Designing a nanobody against a DNA alkylation repair enzyme

Our target is a DNA alkylation repair enzyme from Actinomycetes, possibly just one domain of it. The site we are looking at is mostly helical, with a few loops, and it mixes aromatic side chains with charged ones.

Here is the target: MSVTGAGTAGEPRSALADEVMGRLTASYAAAADPARAAAARAYMKDVAPFLGIPTPERRVLSRAVLQGTPRPDEDDCTALALRCWRLPEREYHYFAVDYLRRHAGRLSSGFLPVARHLVRTVSWWDTVDLLAAHVVGGLVAADRGLAAEMDVWIADDDLWVVRTALLHQLRHKERTDTARLFAYCLRQSGHGDFFVRKAIGWCLREYAKTDPDAVRDFLERERGRFAPLSVREALKNITARHSGAGARRPAVPHAGPRPPRTV

And here is our starting binder, a 116-residue nanobody: QVQLVESGGGLVQPRGSLRLSCAASGFTSGIYYMSWYRQAPGKEREMVSTINLISGSTNYSDSVKGRFTISRDNAKNTVYLHMNSLKPEDTAVYYCNADTMYSNPWGQGTQVTVSS

A model of the two together, with the target as the first chain:
Amino acid sequence: MSVTGAGTAGEPRSALADEVMGRLTASYAAAADPARAAAARAYMKDVAPFLGIPTPERRVLSRAVLQGTPRPDEDDCTALALRCWRLPEREYHYFAVDYLRRHAGRLSSGFLPVARHLVRTVSWWDTVDLLAAHVVGGLVAADRGLAAEMDVWIADDDLWVVRTALLHQLRHKERTDTARLFAYCLRQSGHGDFFVRKAIGWCLREYAKTDPDAVRDFLERERGRFAPLSVREALKNITARHSGAGARRPAVPHAGPRPPRTV
Amino acid sequence: QVQLVESGGGLVQPRGSLRLSCAASGFTSGIYYMSWYRQAPGKEREMVSTINLISGSTNYSDSVKGRFTISRDNAKNTVYLHMNSLKPEDTAVYYCNADTMYSNPWGQGTQVTVSS
Repeated sequence: MSVTGAGTAGEPRSALADEVMGRLTASYAAAADPARAAAARAYMKDVAPFLGIPTPERRVLSRAVLQGTPRPDEDDCTALALRCWRLPEREYHYFAVDYLRRHAGRLSSGFLPVARHLVRTVSWWDTVDLLAAHVVGGLVAADRGLAAEMDVWIADDDLWVVRTALLHQLRHKERTDTARLFAYCLRQSGHGDFFVRKAIGWCLREYAKTDPDAVRDFLERERGRFAPLSVREALKNITARHSGAGARRPAVPHAGPRPPRTV
Repeated sequence: QVQLVESGGGLVQPRGSLRLSCAASGFTSGIYYMSWYRQAPGKEREMVSTINLISGSTNYSDSVKGRFTISRDNAKNTVYLHMNSLKPEDTAVYYCNADTMYSNPWGQGTQVTVSS
């Protein structure tokens, strides 16, 4: 279901965004490289056109664009992000994400609808995962009442909103709401999409760095409900127990069909 | 798509130090984890250390905690393993591994030998 552009607060006026967008478009357009653009677009599966600016060069240009600019307020961040997102080329979306990451600690809960709009618009893992970990995760860390909104997002029809709910606690470490983490994984355990299955594995793998026993215990109880991809990812860096030397050859290779592989 | 090249291995005395490098090339923006593994003769490959390139968090095997440090240089797409207080038991081929959205490429490995 399409949410109108009004799913976010209306775009505020911003003299800062006016100035930055002028500098940004001039600077980035001058650095465009069609051959590198074609390669980047293909790698990102044609989600958007590209200007063809490699990340190190893009960040140098971005620093120059922002030199001397004042610290933004939330309206400035909103205006800038929405304007960047309306431009077709992916590097402008990356500029917005970097800007929001830098200023995430200054954003209030009122920014969550804007973050949702960005997640749902021209969606791919390259923007979504950074928005999830740094922006949405930062908002929830600063205001735990927003967990109620994540309970809504985990049930969304848009897989990128679902993936965001799964990943928003990637940086929370000891402050992870473990009950929600596990509940969200179970809520989406039957989802067939690769990016949802991968996100389930990834969020568990990351939390296992904080509490490997909690993740191990959870999977001992529940692994039959998950795709093999999710389980393999979740366990990848959990230290094997004493009996982890299971390198014994199975019975002769002629025994029965091989187990199916999941993507 | 992503190629990994390790360097920095060699022969070192016990209690010595060594720095391994893993340089990534190709479409490196899609890398989420960079890890070091090692394999001693006759043993299974084991995880040594990992770093999440999104969150910045690190993890270490118990056998190397307090002695090894993983770090990164995002400008050079390079991850380092700083190995201190080396022991003969650390002798192995050390491999770099990346977790990308689509694949889990391995480097060719670099030999570390800690003399008796």

Numbering runs sequentially along each chain, with no antibody scheme. No affinity experiment backs what follows: structures and outcomes alike are computed predictions. Each trial changes the best design so far, which we call the baseline.

Trial 1. We begin with Y32R in CDR1 and Y102R in CDR3. The binder's Tyr32 rests against the target's Trp125 and Trp202 and hydrogen-bonds to Asp129, while Tyr102 touches Lys45 and hydrogen-bonds to Trp125. In terms of binding, the pair presumably makes the binder far inferior to the baseline. No reliable pose emerges. Flexible cations may be poor substitutes for these rings, but we cannot separate the two changes.

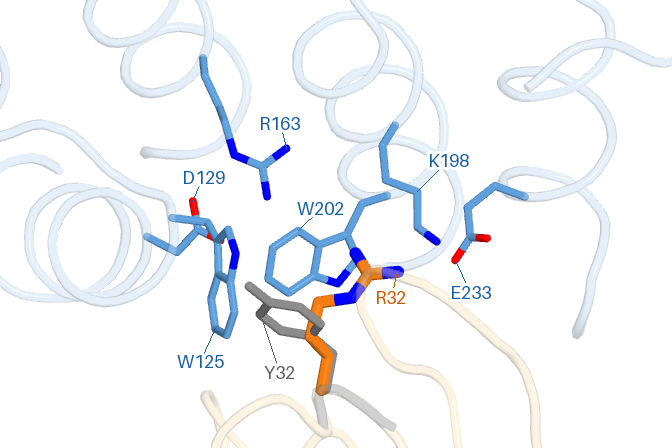
Y32R is laid onto the earlier pose near the target's Trp125, Asp129 and Trp202, with the old side chain gray, the new one orange and target residues blue. In every panel, a dashed line is a polar contact in that particular model; the text counts only contacts that most of the models share.

Trial 2. Next comes N59F in CDR2, where asparagine only grazes the target's Lys209 and Asn237. Looking at this change, the predicted binding verdict is strongly unfavorable. The model cannot place the variant with confidence, and those faint original contacts do not explain why.

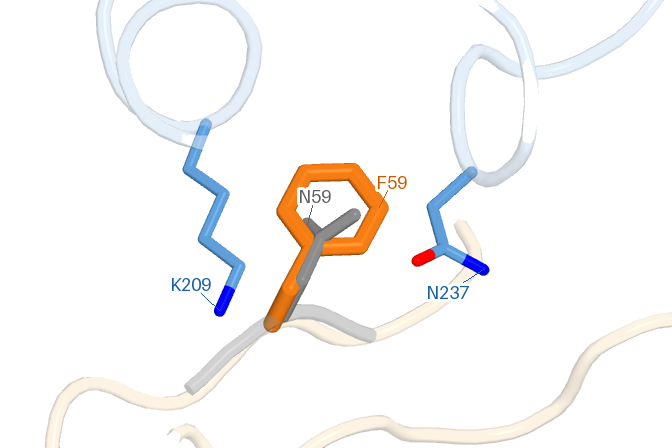
N59F is laid onto the earlier pose beside the target's Lys209 and Asn237.

Trial 3. S57W replaces a CDR2 serine that hydrogen-bonds to the target's Glu206 and, through a backbone bond, to Lys209. The variant is built from the baseline, and it is predicted to be much the weaker binder. Again the pose is uncertain. Tryptophan may be too bulky for this polar spot.

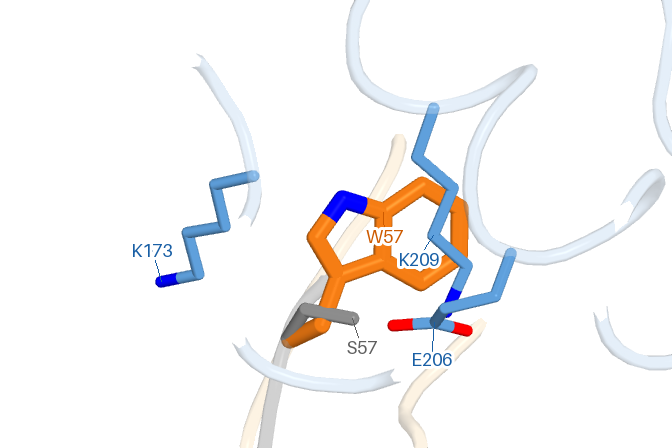
S57W is laid onto the earlier pose near the target's Lys173, Glu206 and Lys209.

Trial 4. Now we combine F27V and Y102I. The binder's Phe27, in CDR1, lies against the target's Ala39, Ala40 and Tyr43, and Tyr102 meets Lys45 and Trp125. For binding, these changes presumably leave the design far below the baseline. We get no trustworthy pose. Both swap a broad ring for a smaller, branched side chain, and either could be responsible.

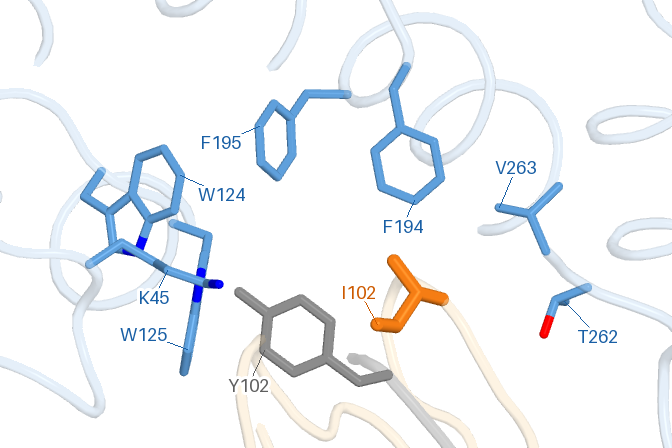
Y102I is shown with the target's Lys45, Trp125, Phe194 and Phe195.

Trial 5. Here we take S29F, Y33S, Y102R and N104D together. In CDR1, Ser29 brushes the target's Met44 and Trp125, and Tyr33 contacts Trp202, Arg205 and Glu206. In CDR3, Tyr102 meets Lys45 and Trp125, and Asn104 just reaches Lys236. The computed verdict on binding is strongly unfavorable. Without a dependable pose we can only suspect the loss of two tyrosines.

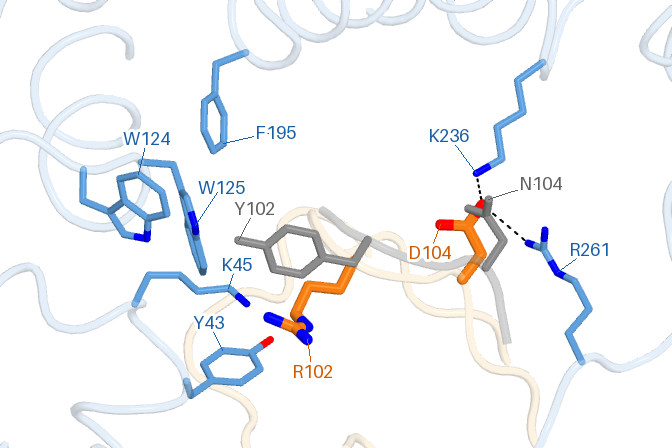
Y102R and N104D are shown with the target's Lys45, Trp125 and Lys236.

Trial 6. We try S29F alone, replacing the serine that skims the target's Met44 and Trp125. Built from the baseline, this variant is predicted to be much the stronger binder. Phe29 settles against Met44, Tyr94 and Asp126, probably filling space that serine leaves empty. The binder's Tyr32 also trades Trp125 and Asp129 for Lys198 and Glu233. This becomes our baseline, and it shows how a useful change can hide in a losing combination.

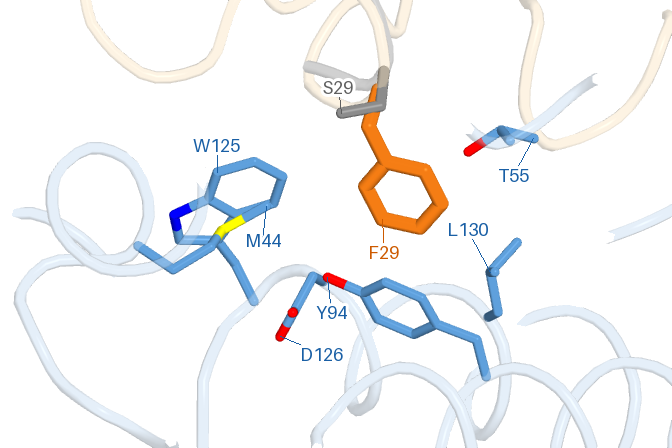
S29F is shown among the target's Met44, Tyr94, Trp125 and Asp126.

Trial 7. M101V changes a CDR3 methionine that nestles against the target's Trp125, Phe194 and Phe195. In terms of binding, it presumably makes the binder inferior to the baseline. Valine keeps Trp125 and Phe195 but loses Phe194, so this aromatic cluster seems to reward reach as well as hydrophobicity.

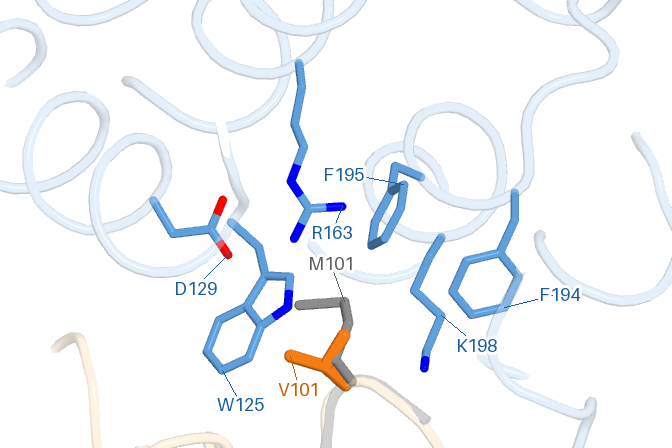
M101V is shown beside the target's Trp125, Phe194 and Phe195.

Trial 8. Y33N replaces the tyrosine that lies against the target's Trp202 and Arg205 and hydrogen-bonds to Trp202 and Glu206. Looking at Y33N, the predicted binding verdict is strongly unfavorable. Asparagine offers only a hydrogen bond to Lys209, and the binder's Tyr32 and Ser57 lose contacts too. A small amide probably cannot replace the ring's packing surface.

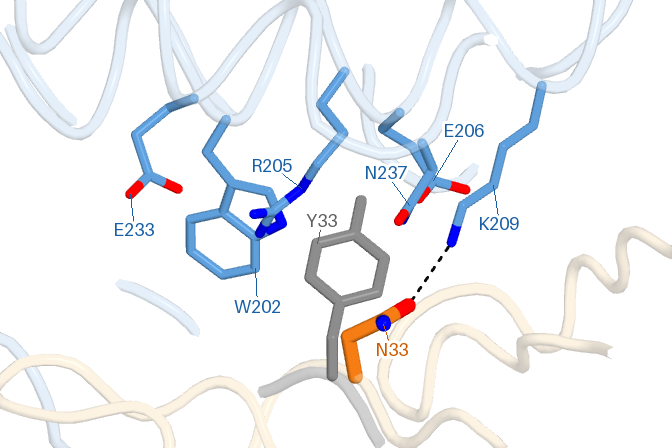
Y33N is shown with the target's Trp202, Arg205, Glu206 and Lys209.

Trial 9. We now combine F27Y, Y33W, S55T and N59F. In CDR1, Phe27 touches the target's Ala40 and Tyr43, and Tyr33 meets Trp202, Arg205 and Glu206. In CDR2, Ser55 hydrogen-bonds to Arg171 and Glu206, and Asn59 leans on Lys209. The variant built this way is predicted to be the stronger binder, and we keep all four changes. Tyr27 adds Met44, Trp33 lies against Arg205, Thr55 gains packing with Leu170 and Arg171, and Phe59 adds Asn237. The binder's Tyr32 returns to Trp125 and Asp129. Broader packing may explain the gain, though no single change can claim it. Notice that N59F fares badly alone in the starting design, so context seems to matter.

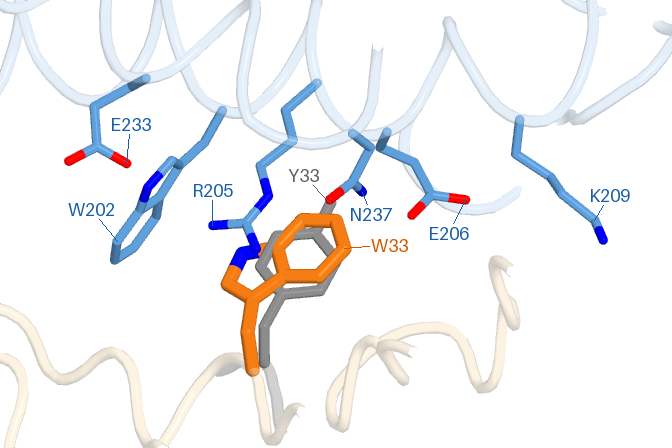
Y33W is shown with the target's Trp202, Arg205, Glu206 and Lys209.

Trial 10. I54L and T55V are neighbors in CDR2. Ile54 hardly reaches the target's Ala133, His134 and Arg171, while Thr55 touches Leu170 and Arg171 and hydrogen-bonds to Glu206. For binding, the pair presumably lifts the design above the baseline, so both are carried forward. Leu54 fits against Asp129, Leu130 and Ala133, with a backbone hydrogen bond to His134. Val55 keeps Leu170 and Arg171 but gives up Glu206, and the binder's Tyr32 gains a bond to the backbone of Trp125. Better nonpolar fit may outweigh the lost hydrogen bond.

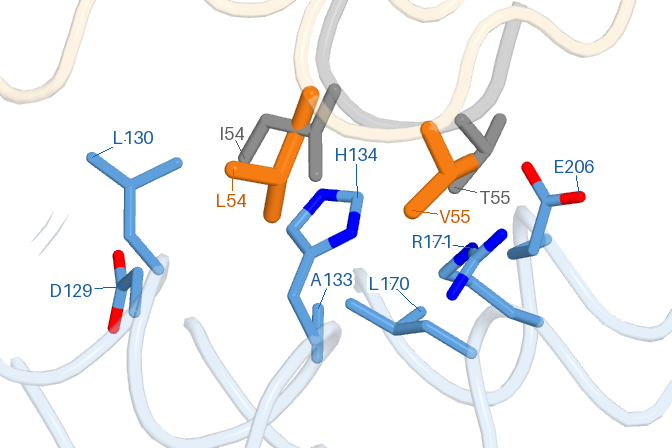
I54L and T55V are shown with the target's Leu130, Ala133, His134, Leu170 and Arg171.

Trial 11. Consider Y27W, Y32H, S57G and F59Y. Tyr27 touches the target's Ala40, Tyr43 and Met44; Tyr32 engages Trp125, Asp129 and Trp202; Ser57 bonds to Glu206; and Phe59 covers Glu206, Lys209 and Asn237. The computed binding verdict is strongly unfavorable. Trp27 exchanges Met44 for Ala39, His32 loses its hydrogen bonds, Gly57 trades Glu206 for a backbone bond to Lys209, and Tyr59 keeps only Lys209. Any of these losses could contribute.

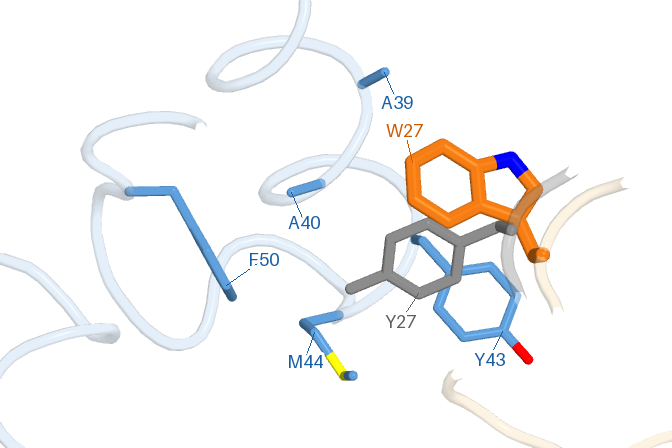
Y27W is shown beside the target's Ala39, Ala40, Tyr43 and Met44.

Trial 12. Y32N replaces the tyrosine that sits against the target's Trp125, Asp129 and Trp202, hydrogen-bonding to Asp129 and the Trp125 backbone. Built from the baseline, this variant is predicted to be much the weaker binder. Asparagine retains only Trp202, and CDR2 contacts shift as well. The position probably needs tyrosine's combination of a ring and a far-reaching hydroxyl.

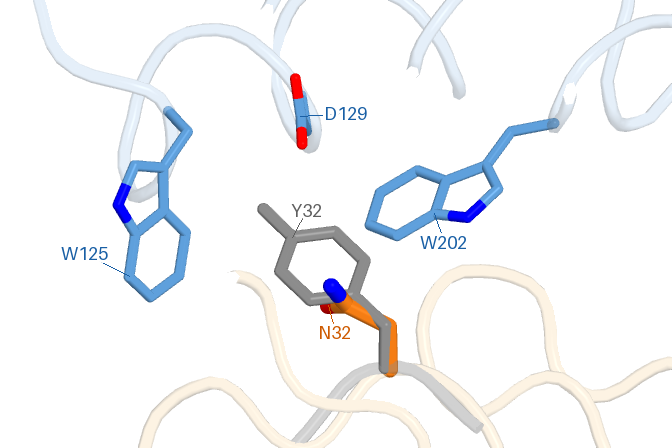
Y32N is shown with the target's Trp125, Asp129 and Trp202.

Trial 13. Y102L changes a CDR3 tyrosine that now touches the target's Lys45, Trp125, Phe194 and Phe195 and hydrogen-bonds to Trp125. In terms of binding, it presumably makes the binder inferior to the baseline. Leucine holds only Phe194, apparently lacking the breadth and the hydroxyl to engage the rest.

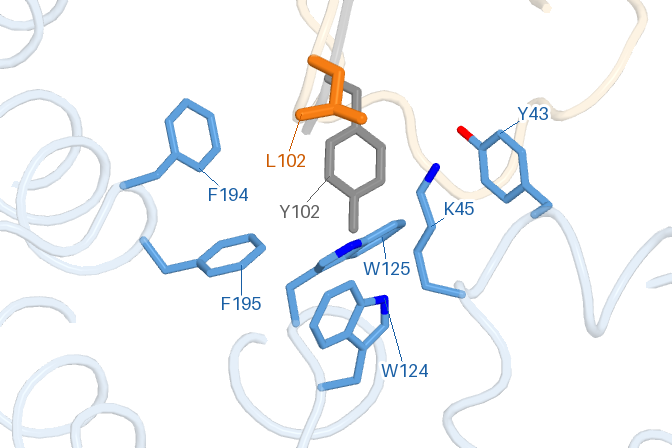
Y102L is shown with the target's Lys45, Trp125, Phe194 and Phe195.

Trial 14. We combine Y32V, S35W, F59E and M101L. Tyr32 engages the target's Trp125, Asp129 and Trp202, and Ser35, also in CDR1, grazes Arg205. Phe59 covers Glu206, Lys209 and Asn237, while Met101 lies among Trp125, Phe194, Phe195 and Trp202. The predicted binding verdict is strongly unfavorable, and the pose is unreliable. Losing Tyr32 is a plausible cause, given trial 12, but the other changes may share the blame.

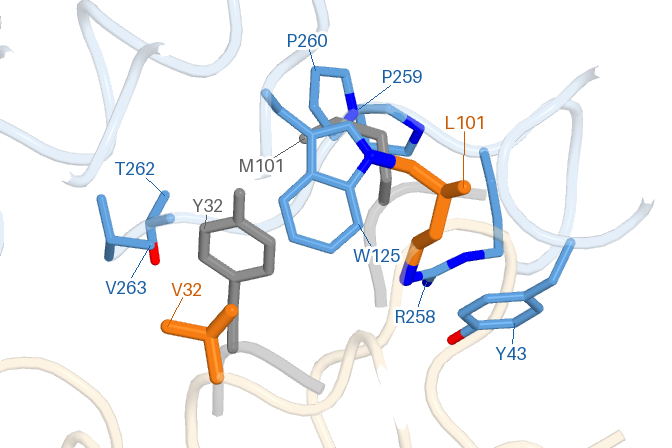
M101L and Y32V are shown with target residues including Tyr43 and Trp125.

So our best design comes from trial 10 and carries F27Y, S29F, Y33W, I54L, S55V and N59F. It is predicted to bind far better than the start, with a confidently modelled interface.

Here is its sequence: QVQLVESGGGLVQPRGSLRLSCAASGYTFGIYWMSWYRQAPGKEREMVSTINLLVGSTFYSDSVKGRFTISRDNAKNTVYLHMNSLKPEDTAVYYCNADTMYSNPWGQGTQVTVSS

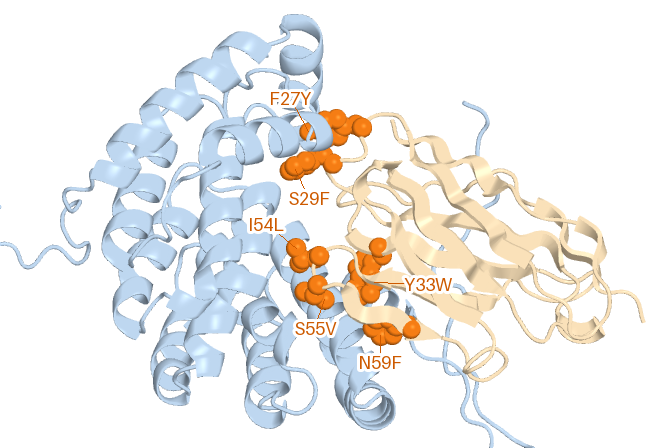
The whole final complex is shown with the target pale blue, the binder pale orange and the side chains that differ from the start as orange spheres.

What does this target want? The predictions favor an aromatic CDR1: Phe29 against the target's Met44 and Tyr94, Tyr32 reaching Trp125 and Asp129, and a large ring at position 33 beside Arg205. In CDR3, they favor the long Met101 and aromatic Tyr102 against the target's Trp125, Phe194 and Phe195, while the binder's Asp99, never varied, forms salt bridges with Arg205 and Lys236.

In CDR2, they favor nonpolar Leu54 and Val55 as a pair, with the small, polar Ser57 bonding to the target's Glu206. The binder's Tyr27 and Phe59 are supported only as part of a combination. Above all, the predictions argue against shrinking the side chains at binder positions 32, 33, 101 and 102, or putting a bulky tryptophan at 57.